The target is Nuclear receptor-binding factor 2, from Bacteroidales.

Target sequence: MEVSLNRESDSLYVIRLNTDRPSHSTWKLPYPVYQFDYGDITGNGVPEIVVGVIKPTRFDPKPNKRLFIYRIADEAYIRPLWLGSRVAQPLEDFRIVREETPVRIRTMERERSGNFLIAEYIWRGFGLDFKRYLKREVEKREAVRILKH

Starting minibinder: QEKFEKKIDELHNFVKSYSSNPGLSYSQFKFENFLEQFDNYIENDNPNTREDIKELIEAIRRQMSQYDRKIIEVFKKLIELMEEYIEELQ

Every structure here, and every gain, loss or tie in binding, is computed rather than measured.

Could p.Glu32Trp + p.Asn46Gln give the binder a tighter hold on the target? Binder Glu32, on helix 2, forms a salt bridge with target Arg86, while loop residue Asn46 grazes target Trp27.

Prediction: No, the hold stays similar. Trp32 lies against target Arg86 and Gln46 against target Trp27, perhaps offsetting the lost bridge. Only improvements are carried forward, so the start remains the best design so far.

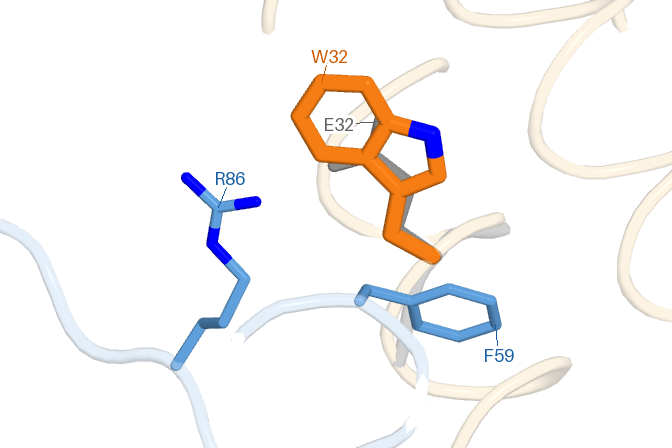
The edit p.Glu32Trp beside target Phe59 and Arg86, with the old side chain gray, the new one orange and the target's residues blue. Throughout, dashed lines are the polar contacts of just the one model drawn; the text follows the consensus of the predictions, so the two can differ.

Does p.Asn33Phe + p.Asn44Trp + p.Glu55Asp improve binding, or is it a liability? Binder Asn33 touches target Trp82 and bonds to Arg86's backbone; binder Asn44 hydrogen-bonds to target Tyr31; and Glu55, on helix 3, pairs with target Arg71.

Prediction: It's a liability. The new rings reach target Phe126 and Trp27, among others, and Asp55 adds a bridge to target Arg79. These gains may not repay the lost hydrogen bonds.

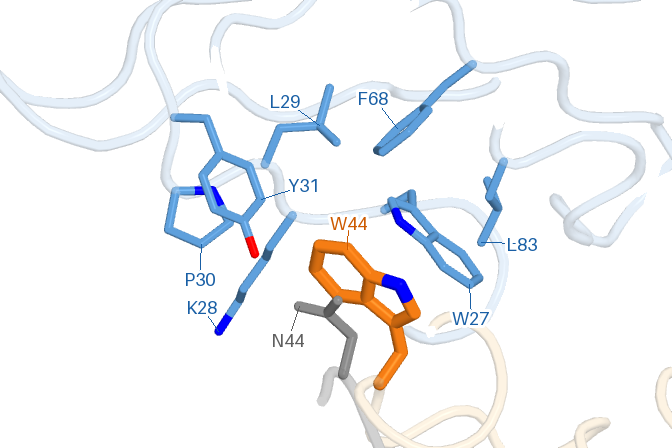
The edit p.Asn44Trp near target Trp27, Pro30 and Tyr31.

What consequence does p.Glu32Leu + p.Glu43Lys have for binding? These helix 2 glutamates pair with target Arg86 and Lys55, respectively.

Prediction: Binding becomes weaker. Leu32 still touches target Arg86, but both bridges disappear, and Lys43 sits near target Arg58, which probably repels it.

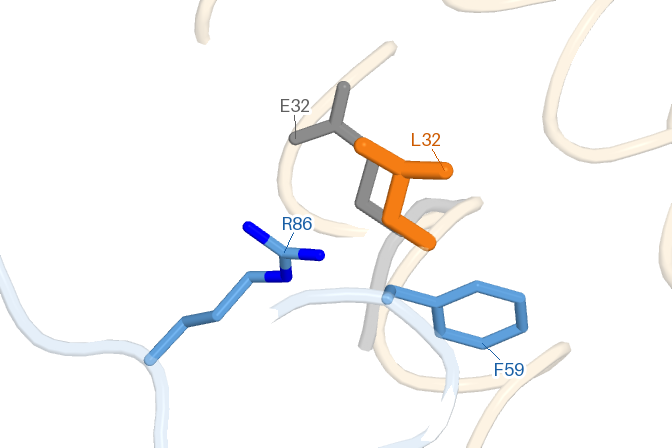
The edit p.Glu32Leu with target Phe59 and Arg86.

Could p.Gln37Glu + p.Asp39Glu tighten the hold? On helix 2, Gln37 hydrogen-bonds to the backbone of target Leu81 and Leu83, and Asp39 pairs with target Arg58.

Prediction: No, a looser hold. Glu39 keeps the bridge, while Glu37 bonds to target Leu83 and Gly84. Burying a charge beside hydrophobic residues may be costly.

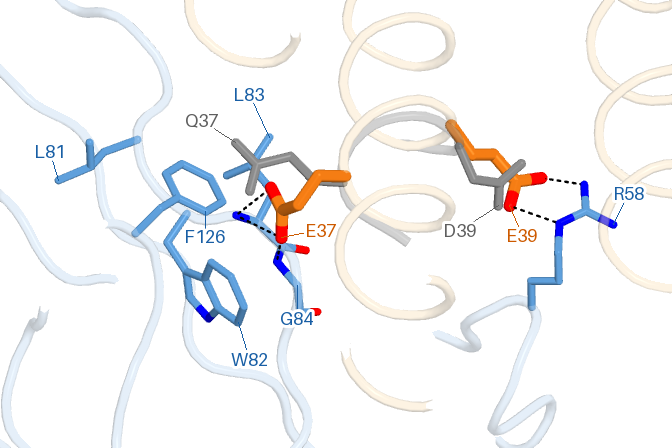
The edits p.Gln37Glu + p.Asp39Glu near target Arg58, Trp82 and Leu83.

Does p.Glu32Arg + p.Asn46Asp help binding or hinder it? Binder Glu32 pairs with target Arg86, and Asn46 only skims target Trp27.

Prediction: Neither; it's about neutral. Arg32 brings positive charge close to target Arg86, but a new bridge from Asp46 to target Arg79 may compensate.

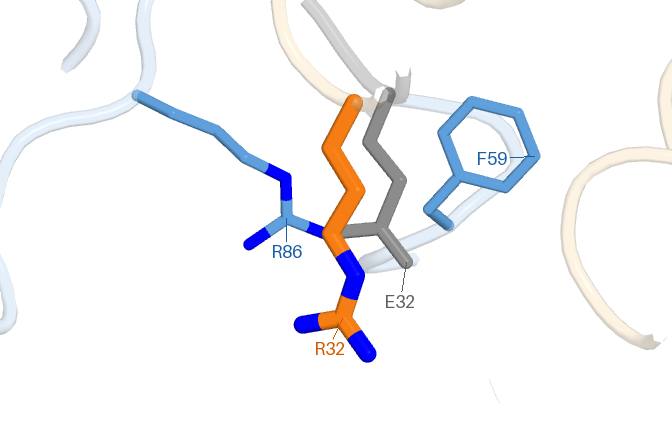
The edit p.Glu32Arg beside target Phe59 and Arg86.

What does p.Glu43Lys + p.Glu55Arg do to binding? These binder glutamates form bridges with target Lys55 and Arg71.

Prediction: Binding becomes weaker. The new positive side chains sit near target Arg58 and Arg71, so repulsion likely replaces attraction. Binder Asn40 also loses its bond to target Leu83.

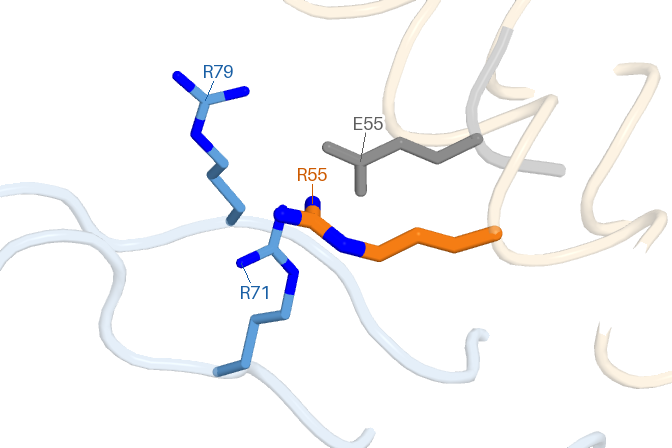
The edit p.Glu55Arg with target Arg71 and Arg79.

Could p.Asn40Phe + p.Asp52Ser give a firmer grip? Binder Asn40 hydrogen-bonds to the backbone of target Leu83, and Asp52, on helix 3, pairs with target Arg79.

Prediction: No, the grip loosens. Phe40 nestles among target Trp27, Tyr31, Phe68 and Leu83, while Ser52 hardly reaches the target. Extra hydrophobic contact apparently cannot replace the polar links.

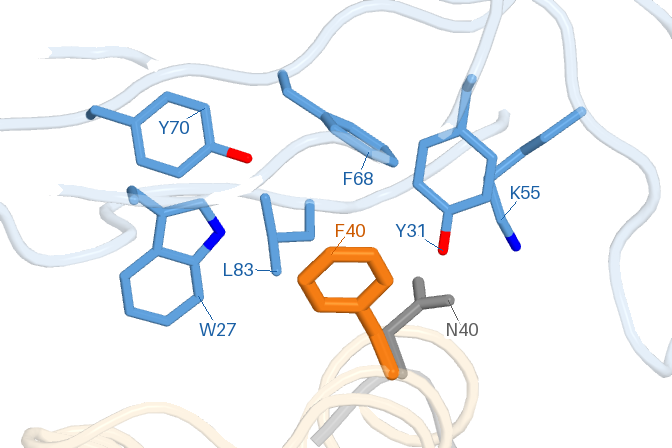
The edit p.Asn40Phe among target Trp27, Tyr31, Phe68 and Leu83.

Is p.Glu32Tyr + p.Asn33Gly an improvement or a liability? Binder Glu32 pairs with target Arg86, while Asn33 bonds to that residue's backbone and touches target Trp82.

Prediction: It improves binding, and this candidate becomes the best design so far. Tyr32 rests on target Arg86, which now pairs with binder Glu36. Glycine, lacking a side chain, may let the helix settle closer, though neither edit is tested alone.

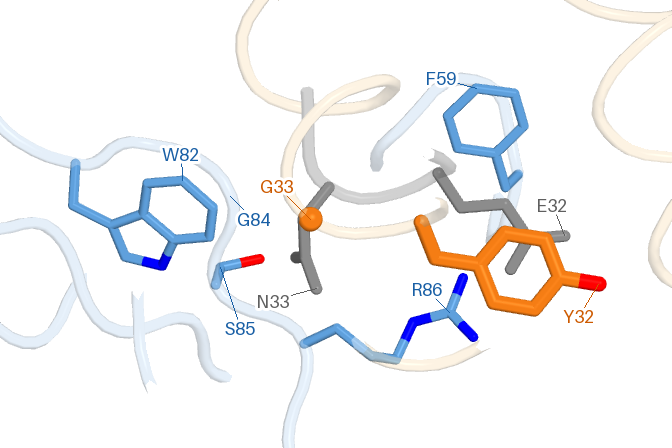
The edits p.Glu32Tyr + p.Asn33Gly near target Trp82, Gly84 and Arg86.

What consequence does p.Glu5Asn + p.Asp9Lys have? Both helix 1 residues touch target Arg58, Glu5 with a salt bridge.

Prediction: Essentially none; binding is unchanged. Asn5 hydrogen-bonds to target Arg58, and Lys9 just brushes target Phe59, suggesting that these acids are dispensable.

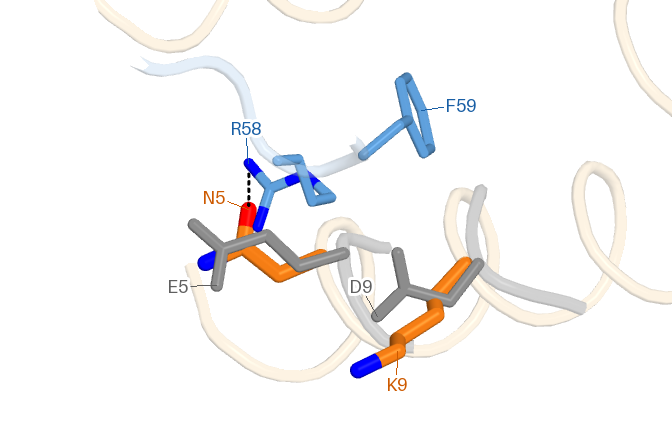
The edits p.Glu5Asn + p.Asp9Lys beside target Arg58 and Phe59.

Could p.Phe29Leu + p.Glu36Asp + p.Asp52Asn tighten the hold? Binder Phe29 lies against target Arg86, Val87 and Tyr121. Glu36 contacts target Phe59 and Ser85 and bridges to Arg86, while binder Asp52 pairs with target Arg79.

Prediction: No, a looser hold. Leu29 retains only target Val87, while Asp36 and Asn52 hydrogen-bond to target Ser85 and Arg79. Losing both bridges and some packing is the likely cost.

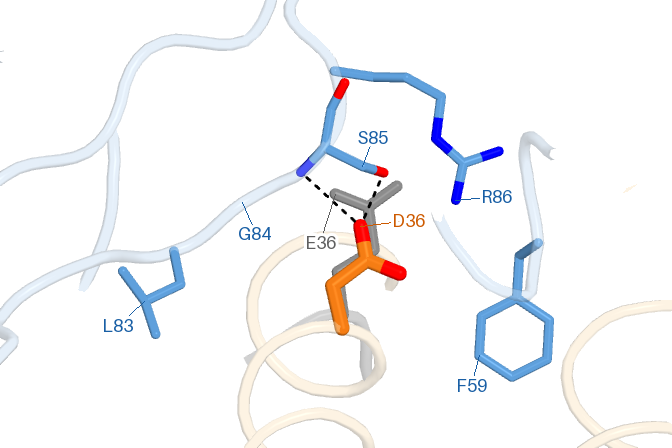
The edit p.Glu36Asp with target Phe59, Ser85 and Arg86.

Does p.Phe34Trp + p.Glu36Tyr improve binding or impair it? Binder Phe34 rests on target Phe126, and Glu36 links to target Ser85 and Arg86.

Prediction: It's a liability. Trp34 bonds to the backbone of target Phe126, and Tyr36 spreads over target Phe59 and Gly84 through Arg86. An uncharged ring probably cannot stand in for the salt bridge.

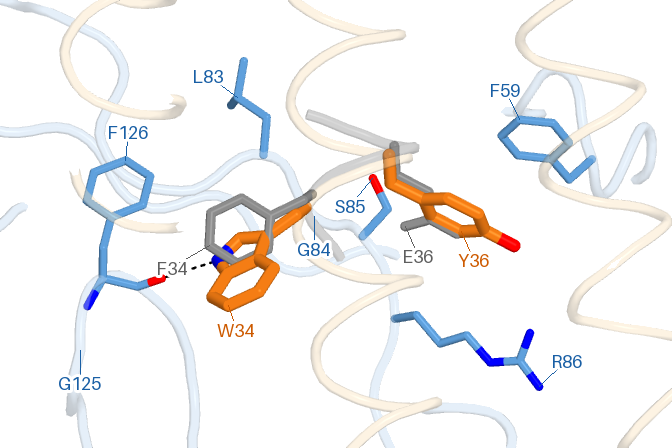
The edits p.Phe34Trp + p.Glu36Tyr near target Phe59, Arg86 and Phe126.

How does p.Leu24Asp + p.Glu36Thr affect binding? Binder Leu24 scarcely meets target Arg86, the salt bridge partner of binder Glu36.

Prediction: Binding becomes weaker. Asp24 takes over the bridge, but Thr36 touches only target Gly84. Supplying the charge elsewhere seems not to replace everything the glutamate does.

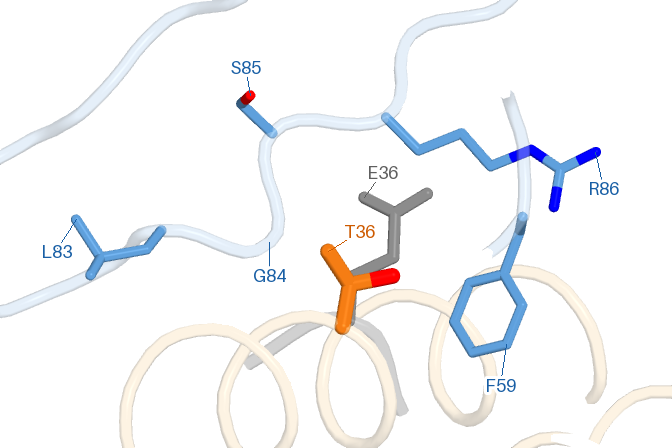
The edit p.Glu36Thr beside target Gly84, Ser85 and Arg86.

Could p.Glu5Phe + p.Glu36Asp + p.Glu55Met strengthen the grip? Binder Glu5 and Glu36 pair with target Arg58 and Arg86, while Glu55 now only grazes target Arg71.

Prediction: No, the grip slackens. Phe5 and Met55 lie against target Arg58 and Arg71. Asp36 keeps its bridge this time but again misses target Phe59, hinting that reach matters as well as charge.

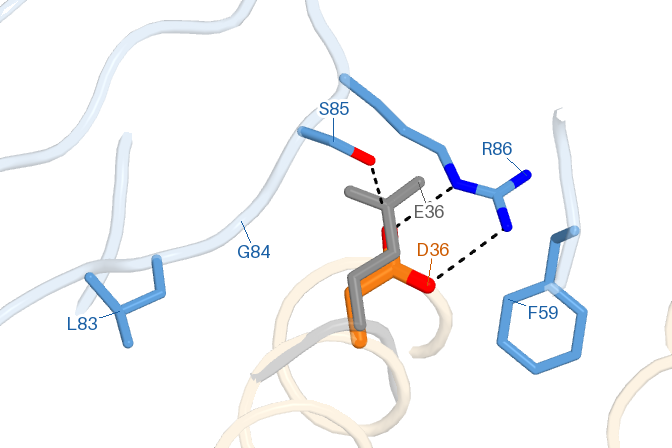
The edit p.Glu36Asp near target Phe59, Ser85 and Arg86.

Does p.Asn48Ile + p.Ala59Ser help or hurt? Binder Asn48, in a loop, touches target Arg79, and Ala59, on helix 3, touches target Phe126.

Prediction: It improves binding, and both edits are kept. Ser59 stays against target Phe126, Ile48 meets target Trp27, and the binder's loop gains hydrogen bonds to target Lys28 and Arg79. A better-seated loop is plausible, though the serine may contribute too.

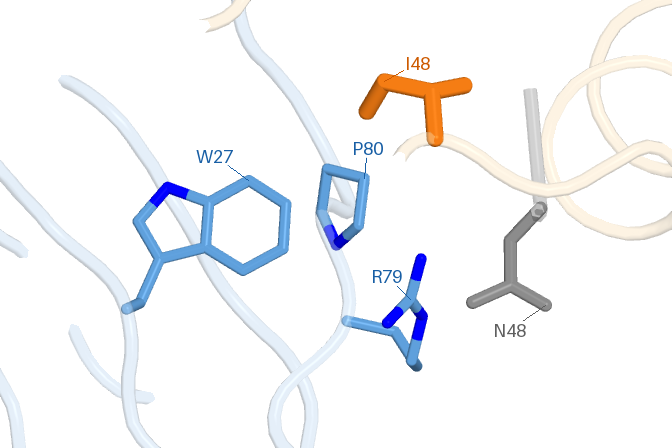
The edit p.Asn48Ile with target Trp27, Arg79 and Pro80.

What follows from p.Glu5Asn + p.Phe29Met + p.Asn40Asp? Binder Glu5 pairs with target Arg58, Phe29 covers target Arg86 and Val87, and Asn40 bonds to the backbone of target Leu83.

Prediction: Binding is about unchanged. Met29 makes little contact, but Asn5 hydrogen-bonds to target Arg58 and Asp40 bridges to target Lys55, possibly balancing the losses.

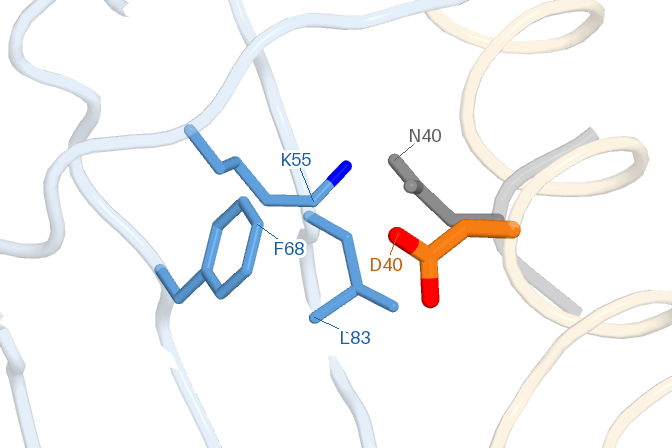
The edit p.Asn40Asp beside target Lys55, Phe68 and Leu83.

Could p.Ile8Val + p.Glu55Phe give a tighter hold? Binder Ile8 touches target Phe59, and Glu55 pairs with target Arg71 in the best design so far.

Prediction: No, the hold stays similar. Val8 preserves its contact, and Phe55 leans on target Arg71 and Leu81, suggesting that packing can substitute for this bridge.

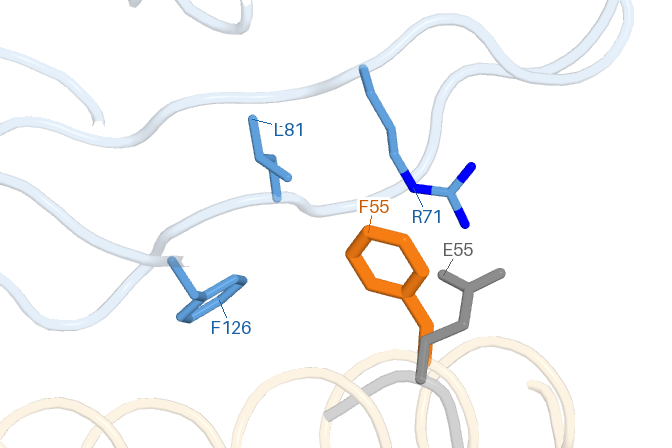
The edit p.Glu55Phe near target Arg71, Leu81 and Phe126.

Is p.Gln37Asn + p.Glu55Met + p.Leu56Ser an improvement or a liability? Binder Gln37 bonds to the backbone of target Leu81 and Leu83, Glu55 pairs with target Arg71, and Leu56 touches target Phe126.

Prediction: It improves binding, and all three edits go forward. Asn37 keeps the bond to target Leu83, Ser56 makes no lasting contact, and Met55 rests on target Arg71, which now pairs with binder Asp52. These contacts do not clearly explain the gain.

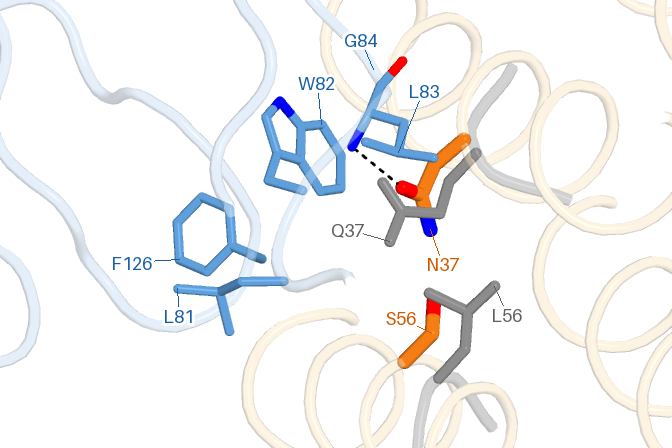
The edits p.Gln37Asn + p.Leu56Ser with target Trp82, Leu83 and Phe126.

What consequence does p.Tyr32Arg + p.Phe34Ile + p.Leu35Tyr have? Binder Tyr32 lies against target Arg86, Phe34 against target Trp82 and Phe126, and Leu35 against target Phe59.

Prediction: Binding becomes much weaker. Tyr35 keeps its contact, but Ile34 loses target Trp82, and Arg32 crowds the like-charged target Arg86. Arg32 was tolerated in an earlier candidate, so repulsion is probably only part of the cause.

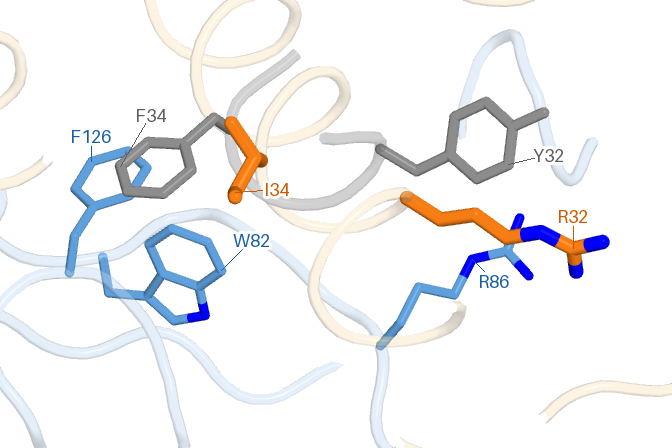
The edits p.Tyr32Arg + p.Phe34Ile beside target Trp82, Arg86 and Phe126.

Could p.Leu35Lys + p.Asp39Glu + p.Tyr41Asn tighten the hold? Binder Leu35 touches target Phe59, Asp39 pairs with target Arg58, and Tyr41 covers target Pro80 and Leu83.

Prediction: No, a far looser hold, and the binder shifts position. Glu39 keeps the bridge, but Lys35 approaches target Arg58 and Asn41 loses target Pro80. Repulsion and lost hydrophobic contact likely combine.

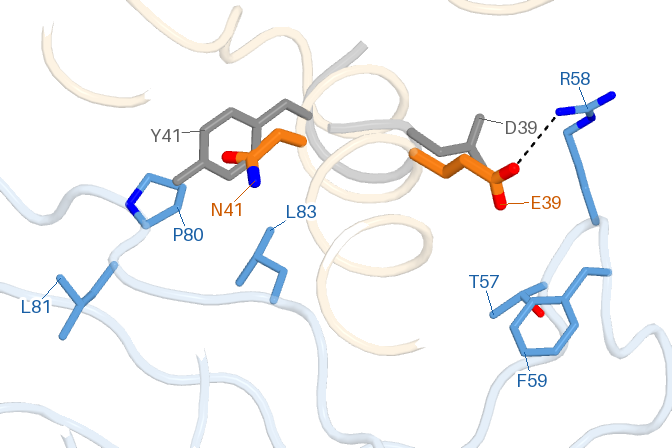
The edits p.Asp39Glu + p.Tyr41Asn near target Arg58, Pro80 and Leu83.

The best design overall carries p.Glu32Tyr + p.Asn33Gly + p.Gln37Asn + p.Asn48Ile + p.Glu55Met + p.Leu56Ser + p.Ala59Ser. It is predicted to bind far better than the start, with a confidently modelled interface.

Final sequence: QEKFEKKIDELHNFVKSYSSNPGLSYSQFKFYGFLENFDNYIENDNPITREDIKMSIESIRRQMSQYDRKIIEVFKKLIELMEEYIEELQ

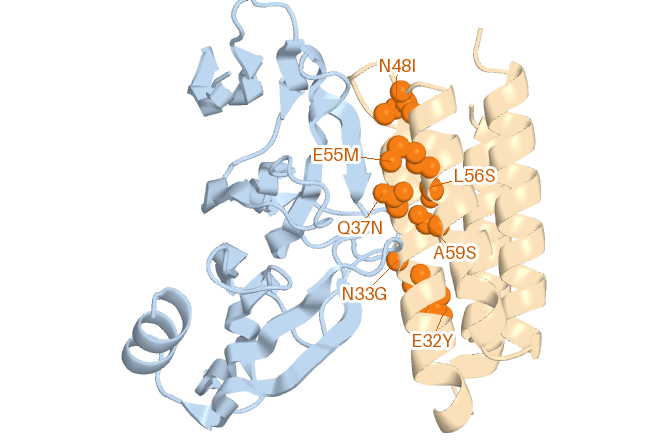
The final complex, with the target pale blue, the binder pale orange and side chains that differ from the start as orange spheres.

What, then, does this target want? The predictions favor a binder whose helix 2 carries most of the interface, mixing acidic and hydrophobic side chains. Because the edits came in groups, each position's preference is an inference. The clearest is for binder Glu36, long enough to reach both target Arg86 and Phe59. Binder Asp39 and Asp52 supply further negative charge for target Arg58, Arg71 and Arg79.

The favored packing puts binder Tyr32 on target Arg86, Phe34 on target Trp82 and Phe126, Leu35 on target Phe59, Tyr41 on target Pro80 and Leu83, and Ile48 on target Trp27. Between them, the models favor glycine at binder position 33 and compact polar side chains at 37 and 40, where asparagines bond to the target's backbone. Binder positions 5, 8 and 9 appear tolerant, and 55 accepts hydrophobic side chains.

The predictions argue against replacing binder Glu36, placing positive charge at binder position 35 or 43 near target Arg58, shrinking the binder's aromatics at 34 and 41, and trading its hydrogen bonds at 40 or 44 for bulky rings.